# Side-chain substitutions in a minibinder against an archaeal aminotransferase domain

The target is an aminotransferase class V domain-containing protein from Euryarchaeota, possibly one domain of it: MDENVSLMIPGPTFLHPRVLRAMAKPLMPHREEWFSTLFVEQAERMKKVYQTKNDLFIFSGSGTSSMDAAVSNIMRPGDRVLCLVSGKFSERFVEIVEGHGGIPVVLNFEWGSPLDPEQVKENLTTDIRAVTMVHNESSTGVRNAVKPIGDLLKDSNAALITDCISSMGGDDIRVDEWGIDLCIAGSQKCLAVPPGLSFLSVSEKAWNIIDERPGYCYYLNVKKYKNHKHQAPYTQSITLTYALKEALDILFEEGLPQRIERHKRLAEMTRAGVKSLGLELFPTSEDICSRTVTAFRAPPHKSEQEIRDTLKNKYNLVIAGGQGNLKGKIMRIGHMGNCQEKDIITTLACLEKALY

The starting design is a 78-residue minibinder: SEFMIALLLKMFQLLRIAKKKGGLSEDQKKELKELIDEADDYIKSDEYKEEKKKDPDYIEAFVRLYRRLKKEAEEILS

Predicted structure:
């Protein structure tokens, strides 16, 4: 693959040259006051991206490590967790709950369709420890409304666990206003940092549960991070912390509202273009479409694999296919992070040629 | 291709407005028609012919996308 490949996938995303250069800096001992200050500063800056006053922790791990952390810190074996399943990544919470000895109560929604808060309300019994959901289900291209779910849980003992991996830093996510108790993000999506860092915010409600019934984890134990002055209690990825600092500098130079608006514009442009090419969007209506990933059906006359191969081989441009039940049936364009409108125009032009 | 990319961007912006607001103002319709005229003139120009020689398939991709958007634009302008 040519090193000048255009990545139009739902992550990893194109890295800014400033981020790449920052990763070349010499290592510092991770316990030096200078580095400790840098690390804590990035956690505090991430709170602004989250729009939260909650504690926020940075793990060395994939985005899935923070999904694992959210579950393992809040839940004990035998606890019941209401899992709202609408795609590949929301399905992953079921596996994580089971892996920690919990009892997933699975509420299935058709892939491509919105969540139904009335069905959630009907299944939210008093013995539910937590509710899991994905904000931006990149496997289907659906953006789920979180606030209605948070409102349902307001007077409940259940904590709201929300995966925002593919939307944090690109969408307007209001962790406190929406009542998210454990909010998950990853480095390699809208933040445009290499993979290897993940983020977890913890609400006061979640802390009350954790303090009363501490979870069963060692490496991802948020209480240990909190007691260690919010520094990493273990060797942190120093190089990726440098990358994160630079990526956040770029984000705040643009401004979070402007970055959110740019991702909205990119999504609207992509949907309009895909439809102009005669393709059908996968989500059931346009008002639930992701701001970071556009999913659309493969046309009847040409396989998605053939189309994607043409884009890659002829135009050095990569888009994603479907996952799980959608493999071979849909294609996905990622438009997040450092993506600009001209990248969308180029992608649509090349896609037209690959289609016809 | 920088010219066609910039022009296509402006066309997409106007088409987005038309879809969201159920139409365009008279000034916006005039702008859209001017973009079409400018694109059509460019496609006939020596500059286009020279760009096409260098990378014919890639440059044609932008023109084909333009023609699809032009069709949509003409429906709005009618």
């Amino acid at each position: 693959m040519d090193e000048n490949v255009s990545l139009m996938i739902p992550g990893p995303t194109f890295l800014h040259p400033r981020v790449l250069r920052a990763m070349a800096k010499p290592l510092m001992p991770h316990r030096e006051e200078w580095f400790s200050t840098l690390f804590v500063e990035q956690a505090e800056r991430m709170k602004k991206v989250y729009q939260t006053k909650n504690d926020l922790f940075i793990f060395s791990g994939s985005g899935t490590s923070s999904m694992d952390a959210a579950v393992s810190n809040i839940m004990r074996p035998g606890d019941r967790v209401l899992c709202l399943v609408s795609g590949k990544f929301s399905e992953r919470f079921v596996e994580i709950v089971e892996g920690h000895g919990g009892i997933p109560v699975v509420l299935n929604f058709e892939w491509g369709s919105p969540l139904d808060p009335e069905q959630v309300k009907e299944n939210l019994t008093t013995d539910i420890r937590a509710v899991t959901m994905v904000h931006n289900e990149s496997s289907t291209g659906v953006r789920n409304a979180v606030k209605p779910i948070g409102d349902l849980l307001k007077d409940s003992n259940a904590a709201l666990i929300t995966d925002c991996i593919s939307s944090m830093g690109g969408d307007d996510i209001r962790v406190d206003e929406w009542g998210i108790d454990l909010c998950i993000a990853g480095s390699q999506k809208c933040l445009a940092v290499p993979p290897g860092l993940s983020f977890l915010s913890v609400s006061e409600k979640a802390w009350n549960i954790i303090d009363e019934r501490p979870g069963y984890c060692y490496y991802l134990n948020v209480k240990k991070y909190k007691n260690h002055k919010h520094q990493a209690p273990y060797t942190q990825s120093i190089t990726l912390t440098y990358a994160l600092k630079e990526a956040l500098d770029i984000l705040f130079e643009e401004g979070l509202p402007q970055r959110i608006e740019r991702h909205k514009r990119l999504a609207e442009m992509t949907r309009a273009g895909v439809k102009s090419l005669g393709l059908e969007l996968f989500p059931t209506s346009e008002d639930i479409c992701s701001r970071t990933v556009t999913a659309f059906r493969a046309p009847p006359h040409k396989s998605e694999q053939e189309i994607r191969d043409t884009l890659k081989n002829k135009y050095n441009l990569v888009i994603a296919g479907g996952q799980g039940n959608l493999k071979g049936k849909i294609m996905r364009i990622g438009h997040m992070g450092n993506c600009q409108e001209k990248d969308i125009i180029t992608t649509l032009a090349c896609l037209e040629k690959a289609l016809y | 291709s920088e010219f066609m990319i910039a022009l296509l961007l402006k066309m997409f912006q106007l088409l987005r407005i038309a879809k969201k607001k159920g139409g365009l103002s008279e000034d916006q319709k005039k702008e859209l028609k001017e973009l079409i005229d400018e694109a059509d003139d460019y496609i006939k120009s020596d500059e286009y012919k020279e760009e096409k020689k260098k990378d014919p398939d890639y440059i044609e991709a932008f023109v084909r996308l333009y023609r699809r958007l032009k069709k949509e634009a003409e429906e709005i302008l009618s």

The target site is mostly helical. It includes nonpolar residues such as M269, A272, I345, L348 and A349, alongside the polar S276, Y315 and T346 and the charged E268, K314, E352 and K353. The binder faces it with helices 1 and 4.

All structures here are predicted, and each effect is judged by a computed score for the interface, not by measurement.

## 1. D57Q

In helix 4 of the binder, D57 forms salt bridges with target K314 and K353 and a hydrogen bond to Y315. Its substitution by glutamine is predicted to diminish binding sharply. The mutant cannot be placed on the target with confidence, so its contacts are unknown. The starting design may depend on a negative charge between these lysines, and it remains the running best.

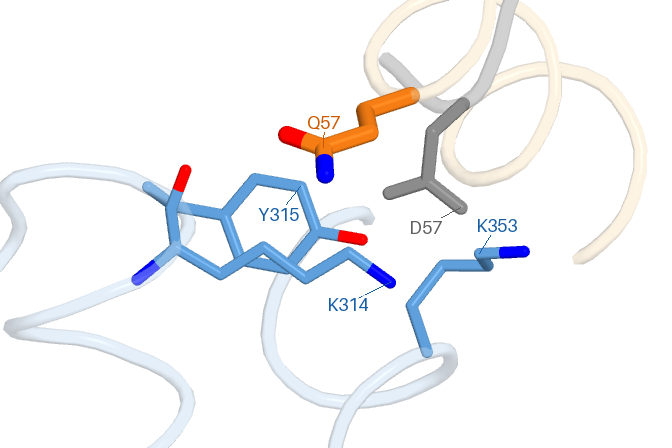
D57Q laid onto the earlier design's pose near target K314, Y315 and K353, with the old side chain gray, the new one orange and target residues blue. Only one of the repeated predictions is pictured each time, with dashes for its possible hydrogen bonds; a bond that most other predictions lack is treated as absent in the text.

## 2. R64S

Binder R64, also in helix 4, forms a salt bridge with target E352 but lies against the like-charged K353. With serine here, the mutant is far superior by the score and becomes the running best.

S64 hydrogen-bonds to E352, plausibly keeping a polar partner for it while relieving repulsion from K353. The neighbors adjust too: binder Y58 gains a hydrogen bond to the target Y315 backbone and A61 packs against Y315, while D57 loses its K314 salt bridge and Y315 hydrogen bond.

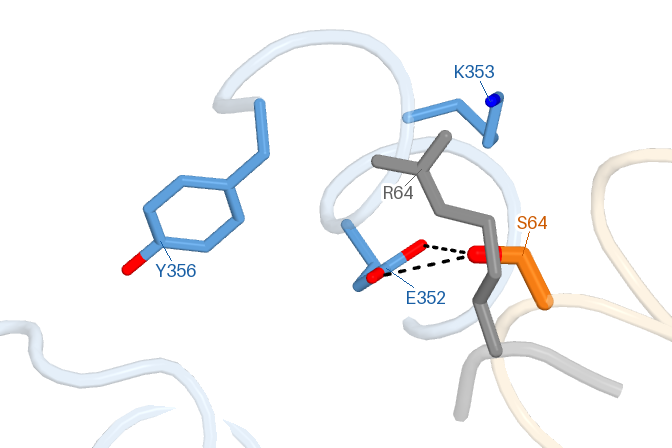
R64S with target E352, K353 and Y356.

## 3. L69W

L69, further along binder helix 4, makes no persistent contact with the target. Tryptophan in its place is predicted to boost binding, and the running best now carries R64S and L69W.

W69 reaches target I345 and L348 and hydrogen-bonds to S276, while binder F12 gives up its contacts with I345 and L348. The indole probably suits this spot because it joins a broad nonpolar face to a hydrogen-bond donor.

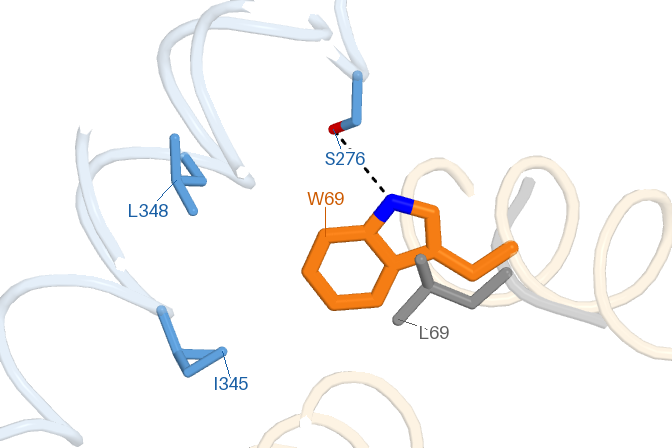
L69W with target S276, I345 and L348.

## 4. W69Q

The next substitution exchanges binder W69, with its contacts to target S276, I345 and L348, for glutamine. The predicted effect is negative, so tryptophan stays. Q69 only grazes I345 and makes no hydrogen bond to S276. A polar group alone apparently cannot replace the ring's reach and packing surface.

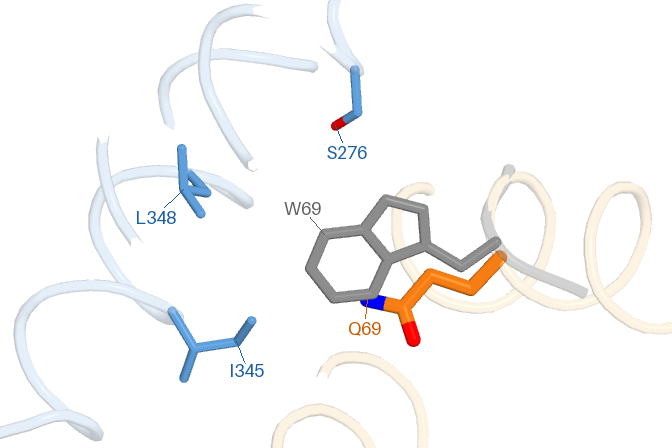
W69Q with target S276, I345 and L348.

## 5. D57N

In the running best, binder D57 rests against target K314 and Y315 without a salt bridge. Asparagine, similar in shape but uncharged, is predicted to be neutral and is not adopted. N57 touches the same residues, suggesting that the charge is dispensable in this background. The earlier D57Q mutant comes from the starting design, where the aspartate does form salt bridges.

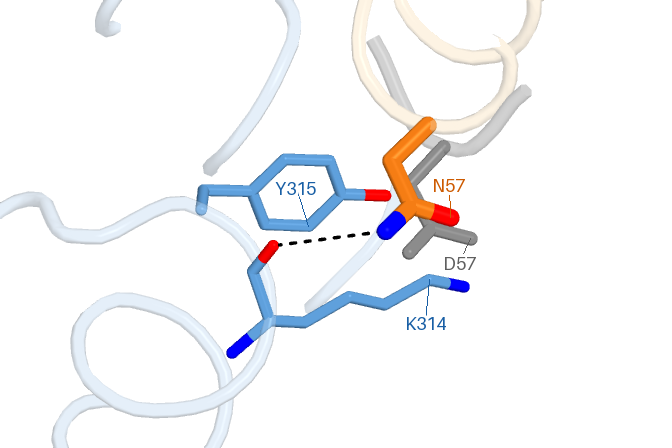
D57N with target K314 and Y315.

## 6. F12Q

F12, in binder helix 1, lies over target M269, A272 and G273. Changing it to glutamine leaves predicted binding about the same, and F12 is retained. Q12 still packs against M269 and adds a hydrogen bond to its backbone, which may offset the lost contact with A272 and G273.

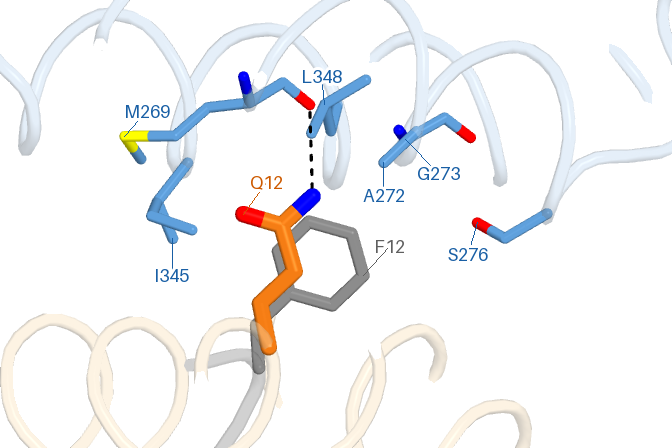
F12Q with target M269, A272, G273 and nearby residues.

## 7. L65F

Binder L65 sits in helix 4 against target L348, A349 and E352. The phenylalanine mutant is a much poorer predicted binder and is set aside.

F65 keeps these partners, reaches L277 and makes a backbone hydrogen bond to E352, so its own contacts do not explain the loss. In helix 1, however, I5 leaves target I345, F12 leaves G273 and R16 leaves A272. The larger ring may disturb how the helices sit together on the target.

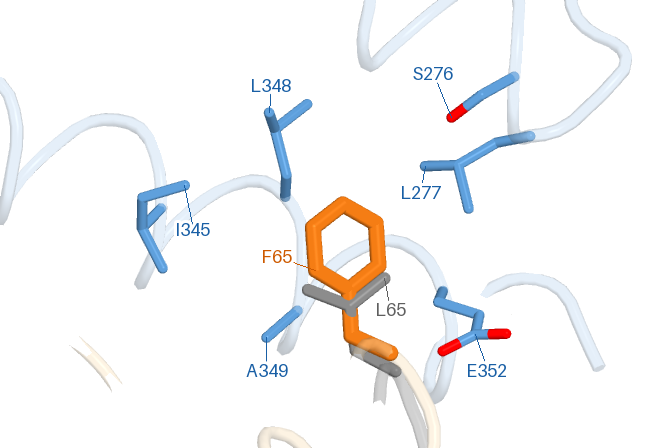
L65F with target L277, L348, A349, E352 and nearby residues.

## 8. L8R

L8, in binder helix 1, packs against target I345. Arginine here is predicted to be strongly deleterious, and leucine is kept. No reliable pose emerges for the mutant. A likely cause is the cost of placing a long, charged side chain against a nonpolar surface, where it would be poorly solvated.

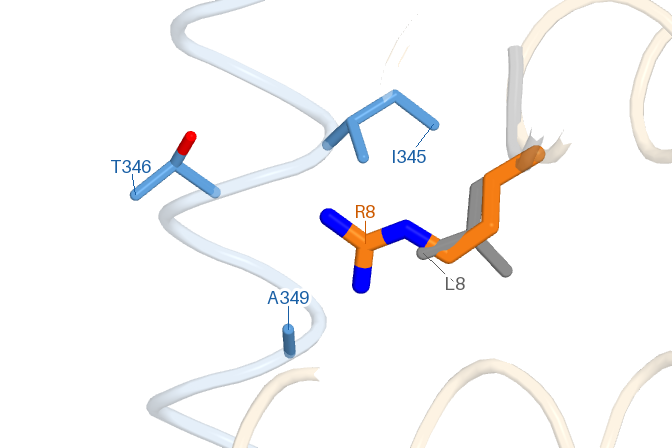
L8R laid onto the earlier design's pose, with target I345, T346 and A349.

## 9. D57E

This substitution lengthens binder D57, beside target K314 and Y315, while preserving its charge. The score is essentially unchanged, as is the running best. E57 keeps both contacts and forms a salt bridge with K314. That pairing may be worth little because water competes for both charges, consistent with the tolerance of uncharged asparagine.

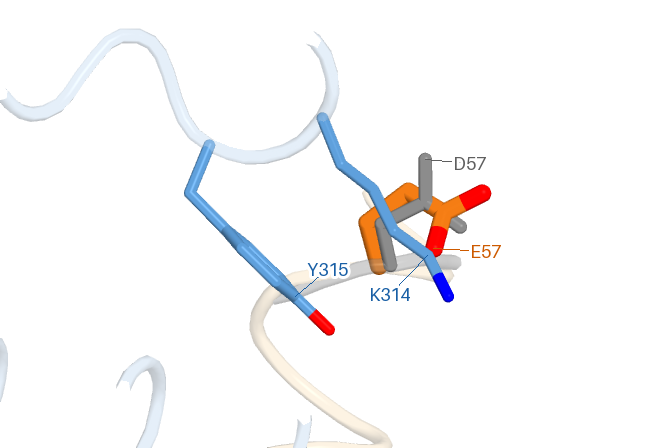
D57E with target K314 and Y315.

## 10. L65D

Binder L65, which contacts target L348, A349 and E352, now becomes aspartate. The predicted effect is strongly negative, so L65 stays. The model finds no dependable arrangement for the complex. Aspartate would remove nonpolar packing and bring a like charge toward E352. Taken with L65F, this suggests that the position needs both hydrophobicity and moderate size.

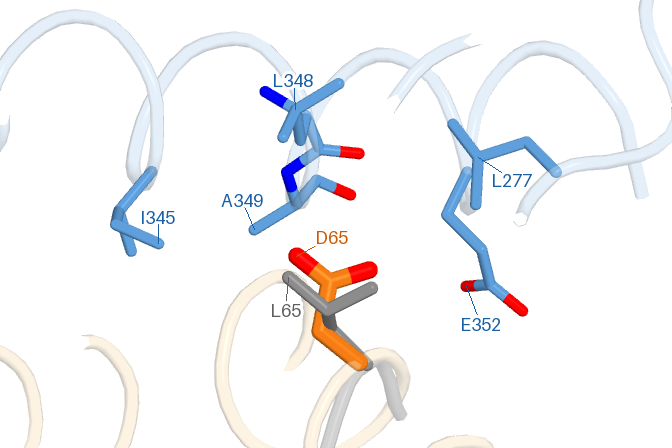
L65D laid onto the earlier design's pose, with target L348, A349, E352 and nearby residues.

## 11. F12A

Alanine replaces the binder F12 ring that covers target M269, A272 and G273. This mutant is inferior by the score and is not carried forward. A12 makes no lasting target contact, and binder R16 also loses touch with A272. Since glutamine is tolerated, the position seems to need enough length to reach the target helix, though not necessarily a ring.

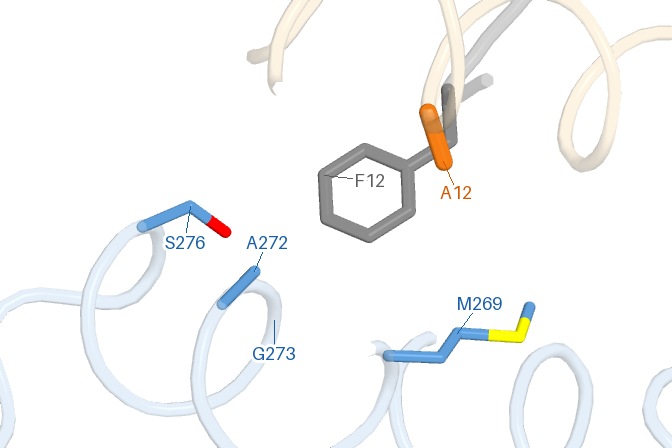
F12A with target M269, A272, G273 and S276.

## 12. Y58W

Y58, in binder helix 4, packs against target Y315 and T346 and hydrogen-bonds to the Y315 backbone. Tryptophan is predicted to diminish binding, leaving tyrosine in the running best. W58 keeps the packing and adds C350, but the hydrogen bond disappears, as does the contact of binder D57 with Y315. The bulkier ring probably fits this corner less well.

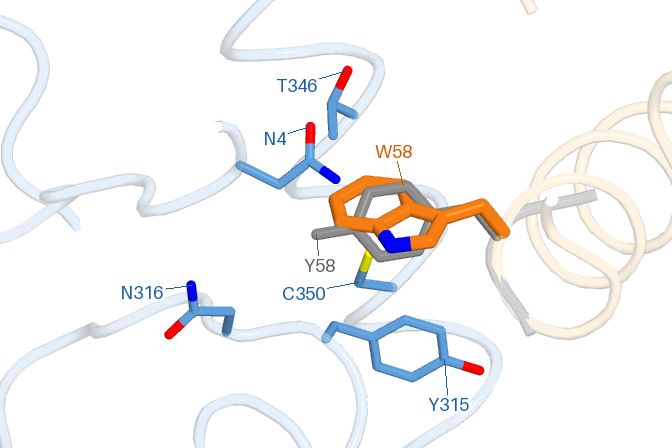
Y58W with target Y315, N316, T346, C350 and N4.

## 13. A61M

The small binder residue A61, in helix 4, faces target Y315 and A349. With methionine, the mutant is a far poorer predicted binder, and alanine is retained.

M61 extends to target C350 and K353, but binder D57 and Y58 both lose contact with Y315. The helix probably approaches too closely here to accommodate a long side chain. As with L65F, touching more of the target need not mean fitting it better.

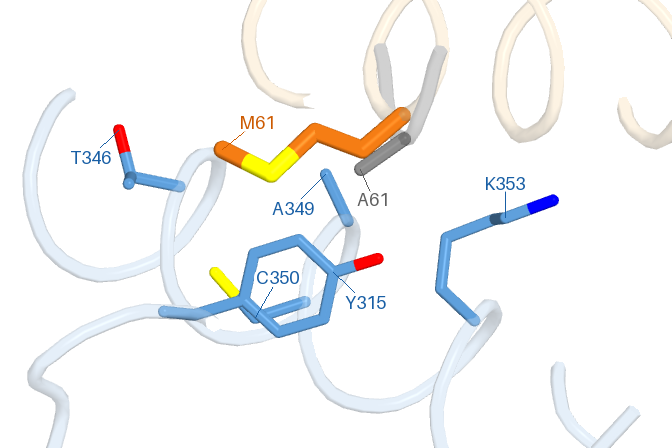
A61M with target Y315, A349, C350, K353 and T346.

## 14. F62L

Binder F62, the next residue in helix 4, contacts target T346 and A349. Leucine has no appreciable predicted effect, and the running best keeps F62.

L62 only brushes A349, while binder I5 picks up T346, perhaps in compensation. D57 and Y58 again lose their Y315 contacts, including the backbone hydrogen bond. Those losses alone are therefore unlikely to explain the Y58W and A61M results.

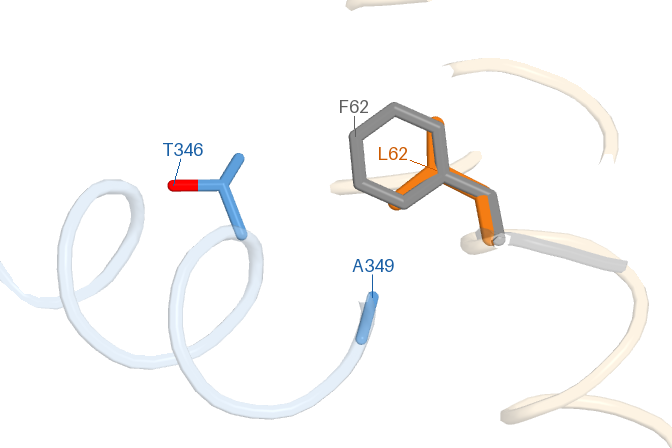
F62L with target T346 and A349.

## 15. L9M

L9, in binder helix 1, touches target M269, E341 and I345. Methionine is predicted to be neutral and is not taken up. M9 keeps E341 and I345 and trades M269 for K342. A flexible nonpolar chain of similar size seems able to provide equivalent packing.

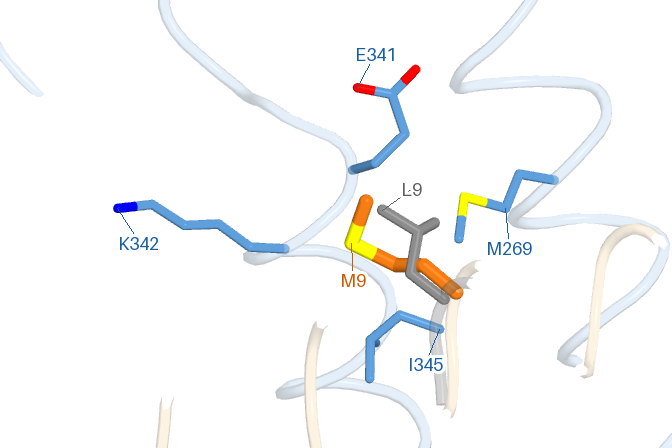
L9M with target M269, E341, K342 and I345.

## 16. Y58H

Histidine replaces binder Y58, the ring that contacts target T346 and Y315 and bonds to the latter's backbone. The mutant scores about level with the running best, which keeps tyrosine. H58 preserves the hydrogen bond and packing with Y315, although it loses T346 and binder A61 slips off Y315. A smaller polar ring appears easier to accommodate than tryptophan.

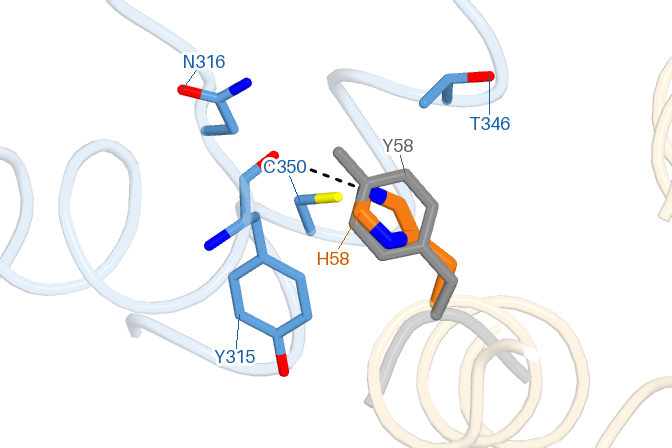
Y58H with target Y315, N316, T346 and C350.

## 17. R16K

In the running best, R16 of binder helix 1 lies against target M269 and A272. Substitution by lysine is predicted to be deleterious, so arginine stays. K16 forms a salt bridge with target E268 but loses the packing. Arginine's longer side chain and flat guanidinium group may cover this surface in a way that a charge pair cannot make up for.

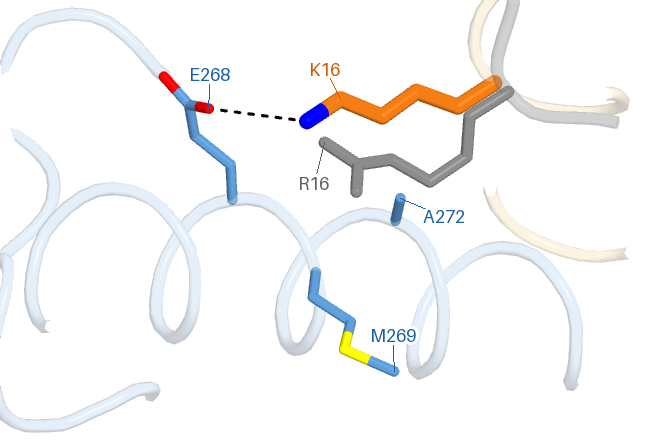
R16K with target E268, M269 and A272.

## The final design and what the target favors

The best design overall carries R64S and L69W. It has a confidently modelled interface and is a far better predicted binder than the starting design: SEFMIALLLKMFQLLRIAKKKGGLSEDQKKELKELIDEADDYIKSDEYKEEKKKDPDYIEAFVSLYRRWKKEAEEILS

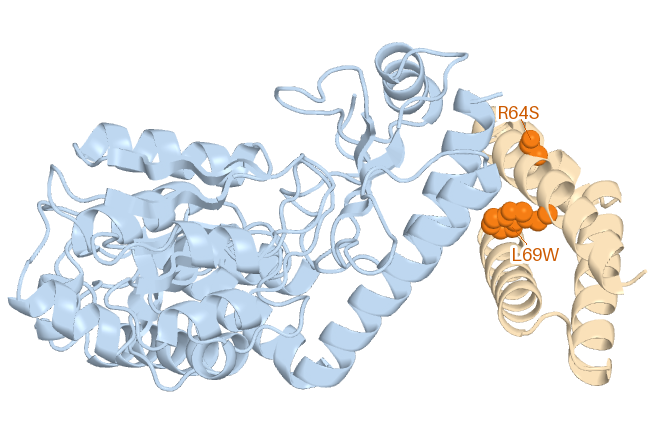
The whole final complex, with the target pale blue, the binder pale orange and the side chains that differ from the start as orange spheres.

The predictions favor a closely fitted nonpolar center over target I345, L348 and A349. On the binder, this means leucine at 8 and 65, a small alanine at 61, and tryptophan at 69, where it can both pack and hydrogen-bond to target S276. Position 9 accepts leucine or methionine, and 62 accepts phenylalanine or leucine.

Along the target helix bearing M269 and A272, binder position 12 needs reach, supplied by phenylalanine or glutamine, and 16 prefers arginine to lysine. Beside target Y315, tyrosine or histidine suits binder position 58, while 57 accepts aspartate, asparagine or glutamate in the final background. Near target E352 and K353, the small, uncharged serine is favored at binder position 64. Binder E60 and R68 form salt bridges with K353 and E352, respectively, although neither is tested by substitution.

The predictions argue against a charge at binder position 8 or 65, extra bulk at 58, 61 or 65, arginine at 64 beside target K353, and side chains too small to reach the target at 12 or 69. Glutamine at 57 is also disfavored, at least in the starting design. Across these mutants, a close fit appears to count for more than an added salt bridge.